Biochemist: The target is MazF, the toxin of a bacterial toxin-antitoxin system, and the site is a patch of strands and loops.

Target sequence: MKPGDVVVGAFPGAQTTKTRPAVVLSTEDYHRHRPDVVVGLITTQAPKPLAPTDCALRDWKQAGLHAASYFRLFPVTLPQREVRLIGRLSDSDWESVLACFRAGLVGE

Starting minibinder: DAERMRELRERLIKLLAEYIKAKGNKVLRTRIEYYVGAILEELVEINEKLLEAHKEHGFVFSENSFEKMVELMKKVIAFAKEQEKEEANQ

Predicted complex (target, then binder):
């Protein structure tokens, strides 16, 4: 697993066994030294209103997502064994996710 | 409504066929399982037909139905892996 990978797993706060997509935010070095992975949540529900830290994933189909999807700046930590790889974000979409991350967590 | 159910069932059948053909491709098989889950959620949204099934038997397009579908997919995977053993000399 590496940053920009698209994975599915059990969503924290979900009360079902629904498989939900997320993007890997943590590095390979993180995964070598810890049993967990930091992911950012992906949803098919367009936020209303769309927050400045949300972004539409333009190339969702090639990333392995089933429908038009949005990144939410809502990082969560999951055990690595509970996530499974399904694809990878395009470089363009990964840049959008990083921009959301900077805007929401690094600040101005 | 009935046409939407037919379309979703056809997509499910195609996905299961693709799952079998994706032997050895773990990423693709996982992606297909994810797509199957999404189709099951859409079927739950088709209220009238799901409500009738629910009323008759209590069998529903719910989290339990999704889990049963995942179990079926696991059995298909296990069967496909047994067939791969026969090909191990390649």
């Amino acid at each position: 697993m590496k940053p920009g990978d698209v994975v599915v797993g059990a969503f924290p706060g979900a009360q079902t066994t629904k498989t939900r997509p997320a993007v890997v935010l943590s590095t390979e070095d993180y995964h070598r030294h810890r049993p967990d992975v930091v992911v950012g949540l992906i949803t098919t529900q367009a936020p209303k209103p769309l927050a400045p830290t949300d972004c539409a994933l333009r190339d969702w189909k090639q990333a392995g997502l089933h429908a038009a999807s949005y990144f939410r700046l809502f990082p969560v930590t999951l055990p690595q064994r509970e996530v499974r790889l399904i694809g990878r974000l395009s470089d363009s979409d990964w840049e959008s996710v990083l921009a959301c991350f900077r805007a929401g967590l690094v600040g101005e | 409504d009935a046409e939407r159910m037919r379309e979703l069932r056809e997509r499910l059948i195609k996905l299961l066929a693709e799952y079998i053909k994706a032997k050895g491709n773990k990423v693709l098989r996982t992606r297909i399982e994810y797509y199957v889950g999404a189709i099951l959620e859409e079927l739950v949204e088709i209220n009238e037909k799901l409500l009738e099934a629910h009323k008759e038997h209590g069998f529903v397009f719910s989290e339990n139905s999704f889990e049963k579908m995942v179990e079926l997919m696991k059995k298909v995977i296990a069967f496909a892996k047994e067939q791969e053993k026969e090909e191990a000399n390649q």

Structural biologist: All the structures and binding effects we discuss are computed, not measured. The starting design, our first template, has no reliable placement on MazF.

Biochemist: What does T30A+S62K do in the first round?

Structural biologist: It ranks better and becomes the template. The binder now settles on the target, with A30, in helix 2, against target R84. K62, in helix 3, makes no lasting contact. A smaller residue at 30 may let the helix sit closer, but neither change is tested alone.

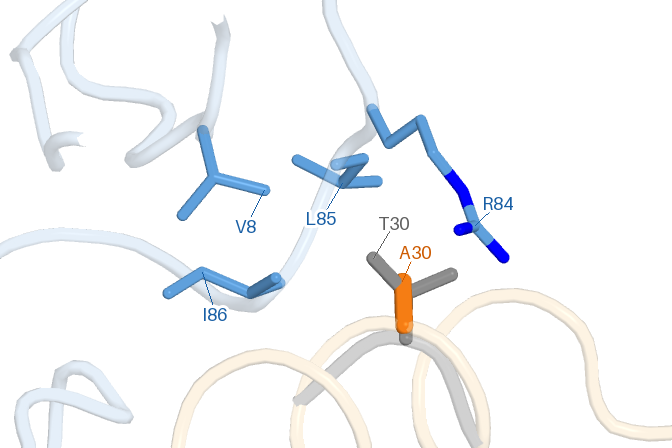
T30A beside target V8, R84, L85 and I86, with the old side chain gray, the new one orange and target residues blue. In every panel, a dashed line is a polar contact in that particular model; a bond that most other predictions lack is treated as absent in the text.

Biochemist: And G37S+F59E?

Structural biologist: The pair is predicted to be neutral, so the template stays. In helix 2, S37 grazes target T19, where glycine has no stable contact. Position 59, in helix 3, engages nothing on MazF either way.

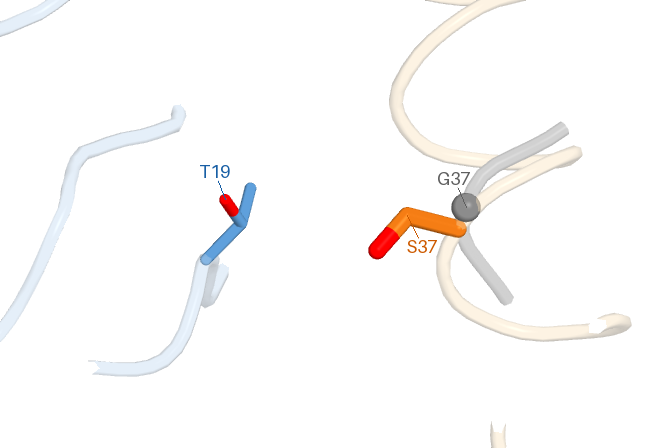
G37S with target T19.

Biochemist: What about A30S+K81R?

Structural biologist: It ranks about the same and is not kept. Serine, nearly as small as alanine, still rests on target R84. In helix 4, arginine replaces lysine but leaves a positive charge near that same positive target residue.

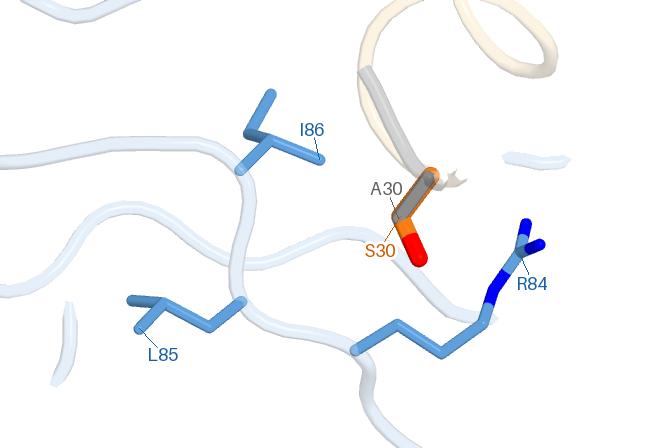
A30S with target R84, L85 and I86.

Biochemist: How does R31Y+E41W fare?

Structural biologist: It ranks far worse. In the template's helix 2, R31 lies against target G64 and I86 and hydrogen-bonds to the I86 backbone, while E41 touches target K18 and forms a salt bridge with R20. The variant cannot be placed reliably, perhaps because bulky aromatics cannot replace those polar links.

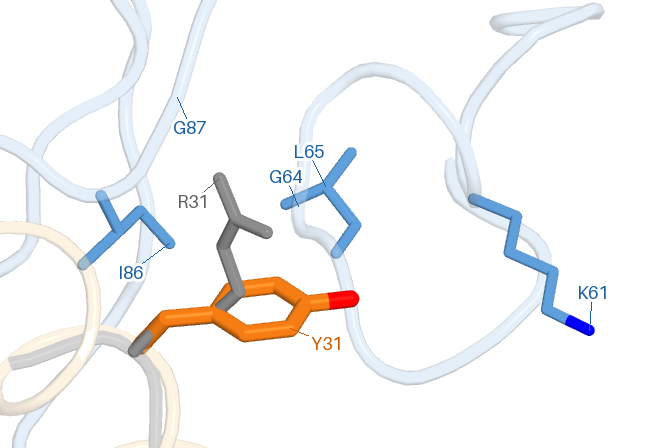
R31Y laid onto the earlier design's pose, with target G64, L65, I86 and G87.

Biochemist: And E48P+A78V?

Structural biologist: Predicted affinity increases, and both changes carry forward. These positions, in helices 3 and 4, have no persistent target contact before or after, so contacts don't explain the gain.

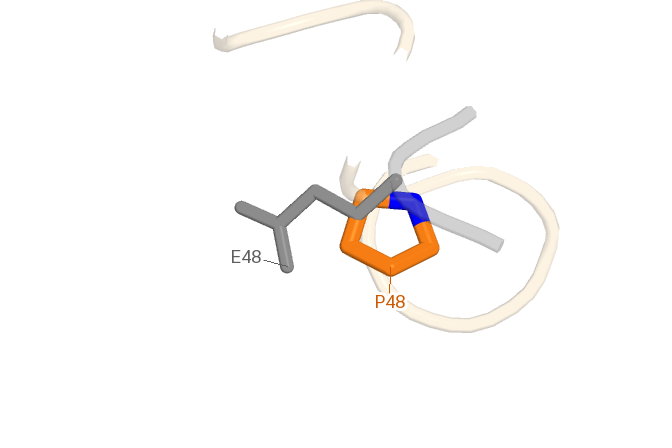
E48P, with no target residue close enough to draw.

Biochemist: What happens with Y34Q+Y35G?

Structural biologist: By the model, it is far less likely to bind. In helix 2, Y34 nestles among target V8, P21, L65, H66 and I86 and hydrogen-bonds to the H66 backbone. Its neighbor Y35 lies on target G64 and H66, bonding to the G64 backbone. Without the rings no convincing pose emerges, probably because so much packing surface disappears.

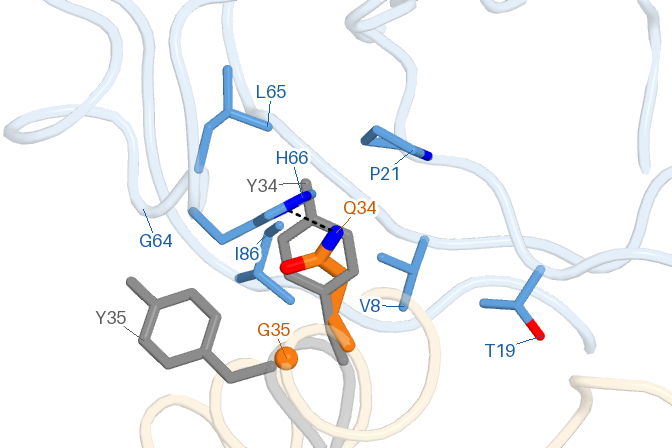
Y34Q+Y35G with target V8, P21, G64, L65, H66 and I86.

Biochemist: And G37S by itself?

Structural biologist: It is predicted to be beneficial and joins the template. Serine adds a light touch on target T19, and binder E41 regains its salt bridge to target R20. Serine may also steady the helix relative to flexible glycine. The earlier neutral round includes F59E and uses another template, and either difference could matter.

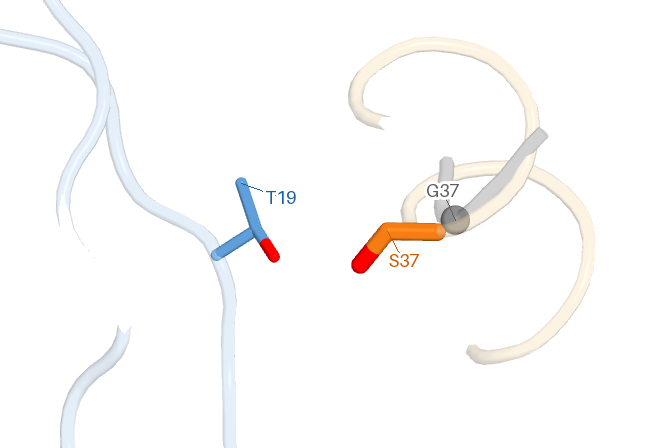
G37S beside target T19.

Biochemist: What does R29F+A30L do?

Structural biologist: Predicted affinity decreases sharply. In the template, R29 brushes target R84 and A30 fits against it, whereas the variant has no dependable pose. Leucine may be too large there, though the phenylalanine could also be responsible.

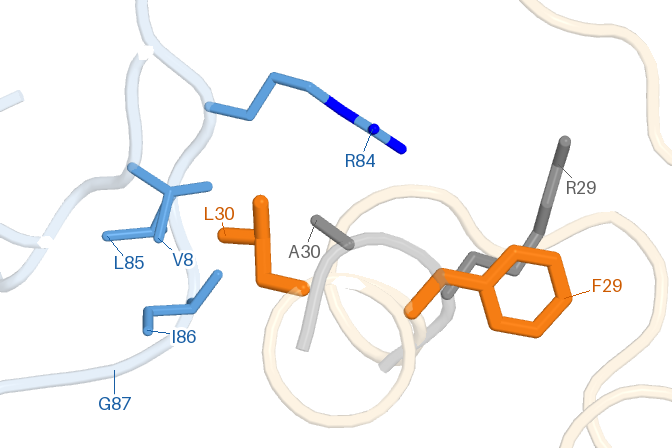
R29F+A30L laid onto the earlier design's pose, with target V8, R84, L85 and I86.

Biochemist: How about A17P+A53L?

Structural biologist: It ranks better, giving a new template. Neither position, in helices 1 and 3, holds a target contact before or after. Elsewhere, binder K55 now meets target T16, binder K62 meets target A10, and binder F61 makes a backbone hydrogen bond to target R84. Proline tends to disrupt helices, so a shifted fold is conceivable, but the cause is unresolved.

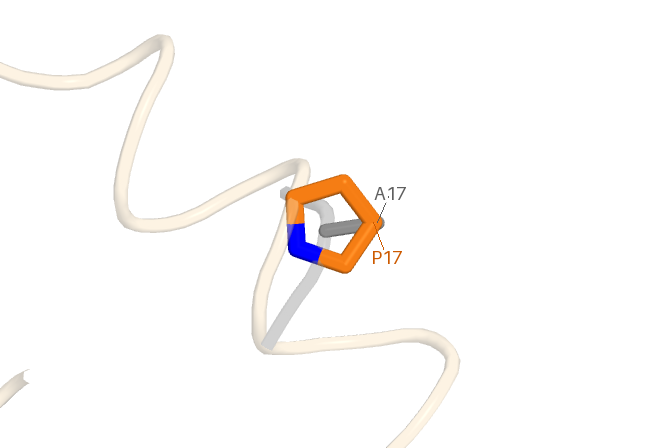
A17P, with no target residue near enough to show.

Biochemist: And V27S?

Structural biologist: Predicted affinity is essentially unchanged, so valine stays. This helix 2 position trades packing against target L85 and I86 for a hydrogen bond to the L85 backbone, apparently an even exchange.

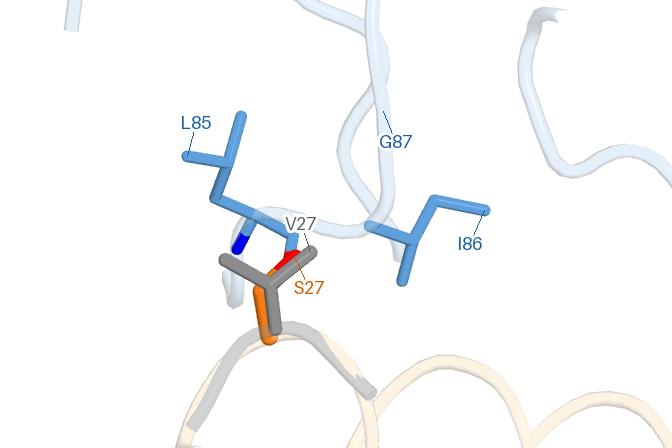
V27S with target L85, I86 and G87.

Biochemist: What comes of A30T+E71K?

Structural biologist: It ranks worse. T30 reaches target I86 as well as R84, but binder E33 loses its salt bridge to R84, and binder K62 leaves target A10. Position 71, in helix 4, stays out of the interface. Branched threonine may crowd the site, which would agree with the first round.

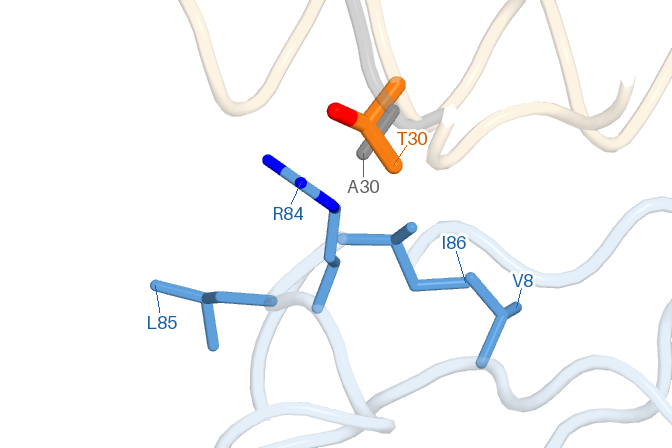
A30T with target V8, R84, L85 and I86.

Biochemist: And Y34L+E41D?

Structural biologist: That is predicted to be deleterious. L34 keeps target V8, T19 and P21 and adds R20, but gives up L65, H66 and I86. The hydrogen bonds from binder positions 34 and 35 to the target backbone both vanish. D41 forms salt bridges with target K18 and R20, so the missing tyrosine seems the likelier cause.

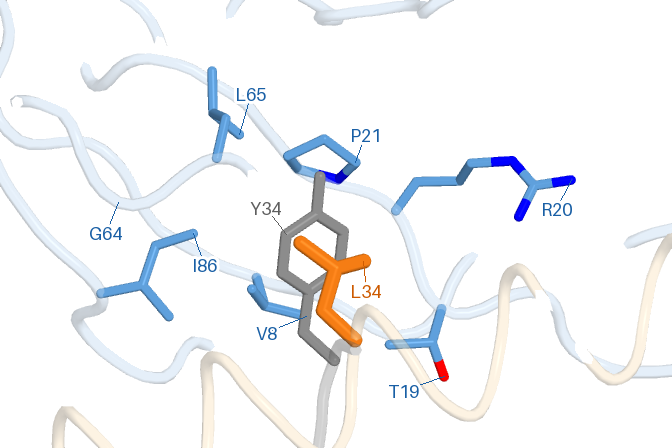
Y34L with target V8, T19, R20, P21, L65 and I86.

Biochemist: What about R29E+Y35K?

Structural biologist: The model finds it less likely to bind. E29 removes a like charge near target R84, yet only skims that residue. K35 still leans on target H66 but lacks tyrosine's bond to the G64 backbone, and binder Y34 loses its bond to target H66. Those losses may outweigh any electrostatic relief.

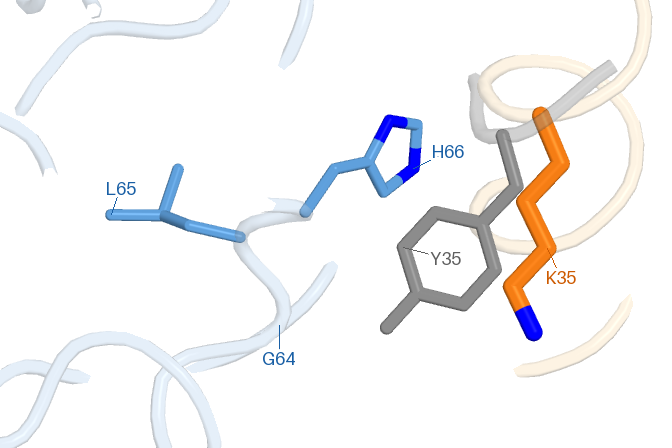
Y35K with target G64, L65 and H66.

Biochemist: How does Y34Q+F61W do?

Structural biologist: It is predicted to be strongly deleterious. Q34 retains packing only with target V8 and H66, and its hydrogen bond moves from H66 to the G64 backbone, where binder Y35 loses its own. In helix 3, W61 keeps phenylalanine's contacts and adds target G9 and A10, which apparently cannot make up for the ring at 34.

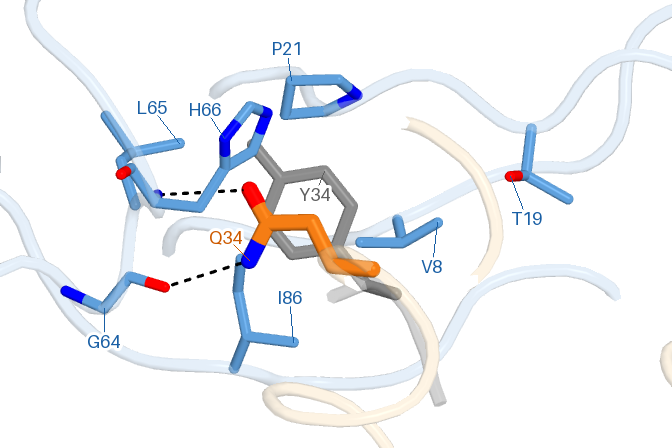
Y34Q with target V8, T19, P21, G64, L65, H66 and I86.

Biochemist: And V27Y+H57T?

Structural biologist: Predicted affinity decreases. Y27 holds target L85 but loses I86, while T57, in helix 3, loses histidine's faint contact with target T19. Tyrosine may be too bulky where valine and serine fit, though this round cannot separate the changes.

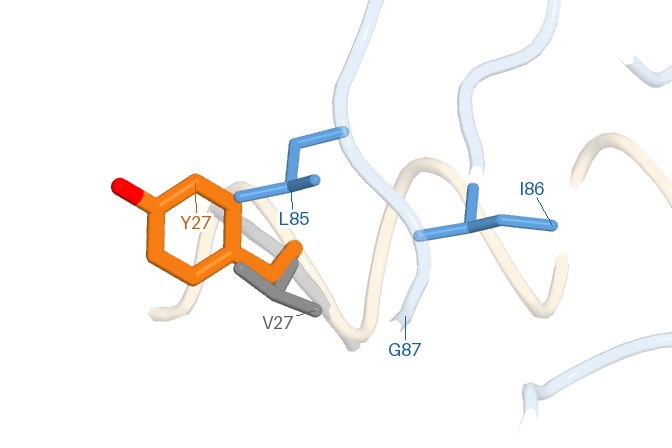
V27Y with target L85, I86 and G87.

Biochemist: What does F61D do?

Structural biologist: It ranks worse. F61 covers target V8, T19 and R84 and makes its backbone bond to R84, while aspartate keeps none of this. Binder K62 also leaves target A10, and binder N64 loses a hydrogen bond to target R84. A short, charged side chain probably suits this partly nonpolar surface poorly.

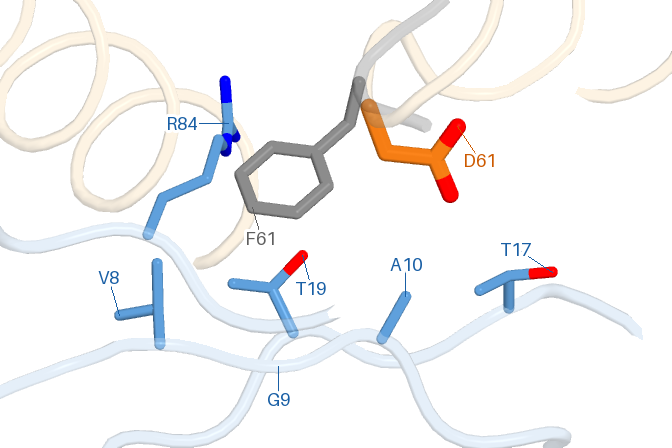
F61D with target V8, G9, A10, T17, T19 and R84.

Biochemist: Which design is best overall?

Structural biologist: The template carrying A17P+T30A+G37S+E48P+A53L+S62K+A78V. It ranks far better than the start, and its interface is predicted with confidence.

Final sequence: DAERMRELRERLIKLLPEYIKAKGNKVLRARIEYYVSAILEELVEINPKLLELHKEHGFVFKENSFEKMVELMKKVIVFAKEQEKEEANQ

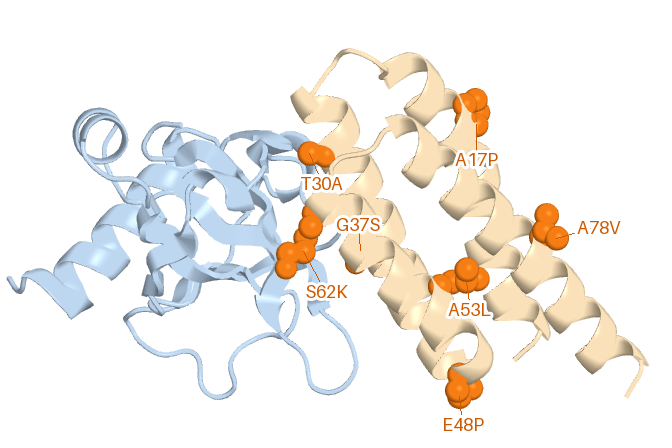
The final complex, with the target pale blue, the binder pale orange and side chains that differ from the start as orange spheres.

Biochemist: So what does MazF want from a binder?

Structural biologist: The predictions favor aromatic packing backed by hydrogen bonds to the target backbone. On the binder, that means Y34 spanning the target's strands and H66 loop, Y35 against that loop, and F61 over target V8, T19 and R84. Around them, binder R31 bonds to the backbone of target I86, and binder E33 and E41 pair with target R84 and R20, respectively.

They also favor small residues along helix 2: alanine or serine at 30, valine or serine at 27, and serine over glycine at 37. They disfavor bulk at 27 or 30, aromatics at 31 and 41 together, replacing either tyrosine, and aspartate at 61. Of those warnings, only the last rests on a single change, and the others are inferred from pairs.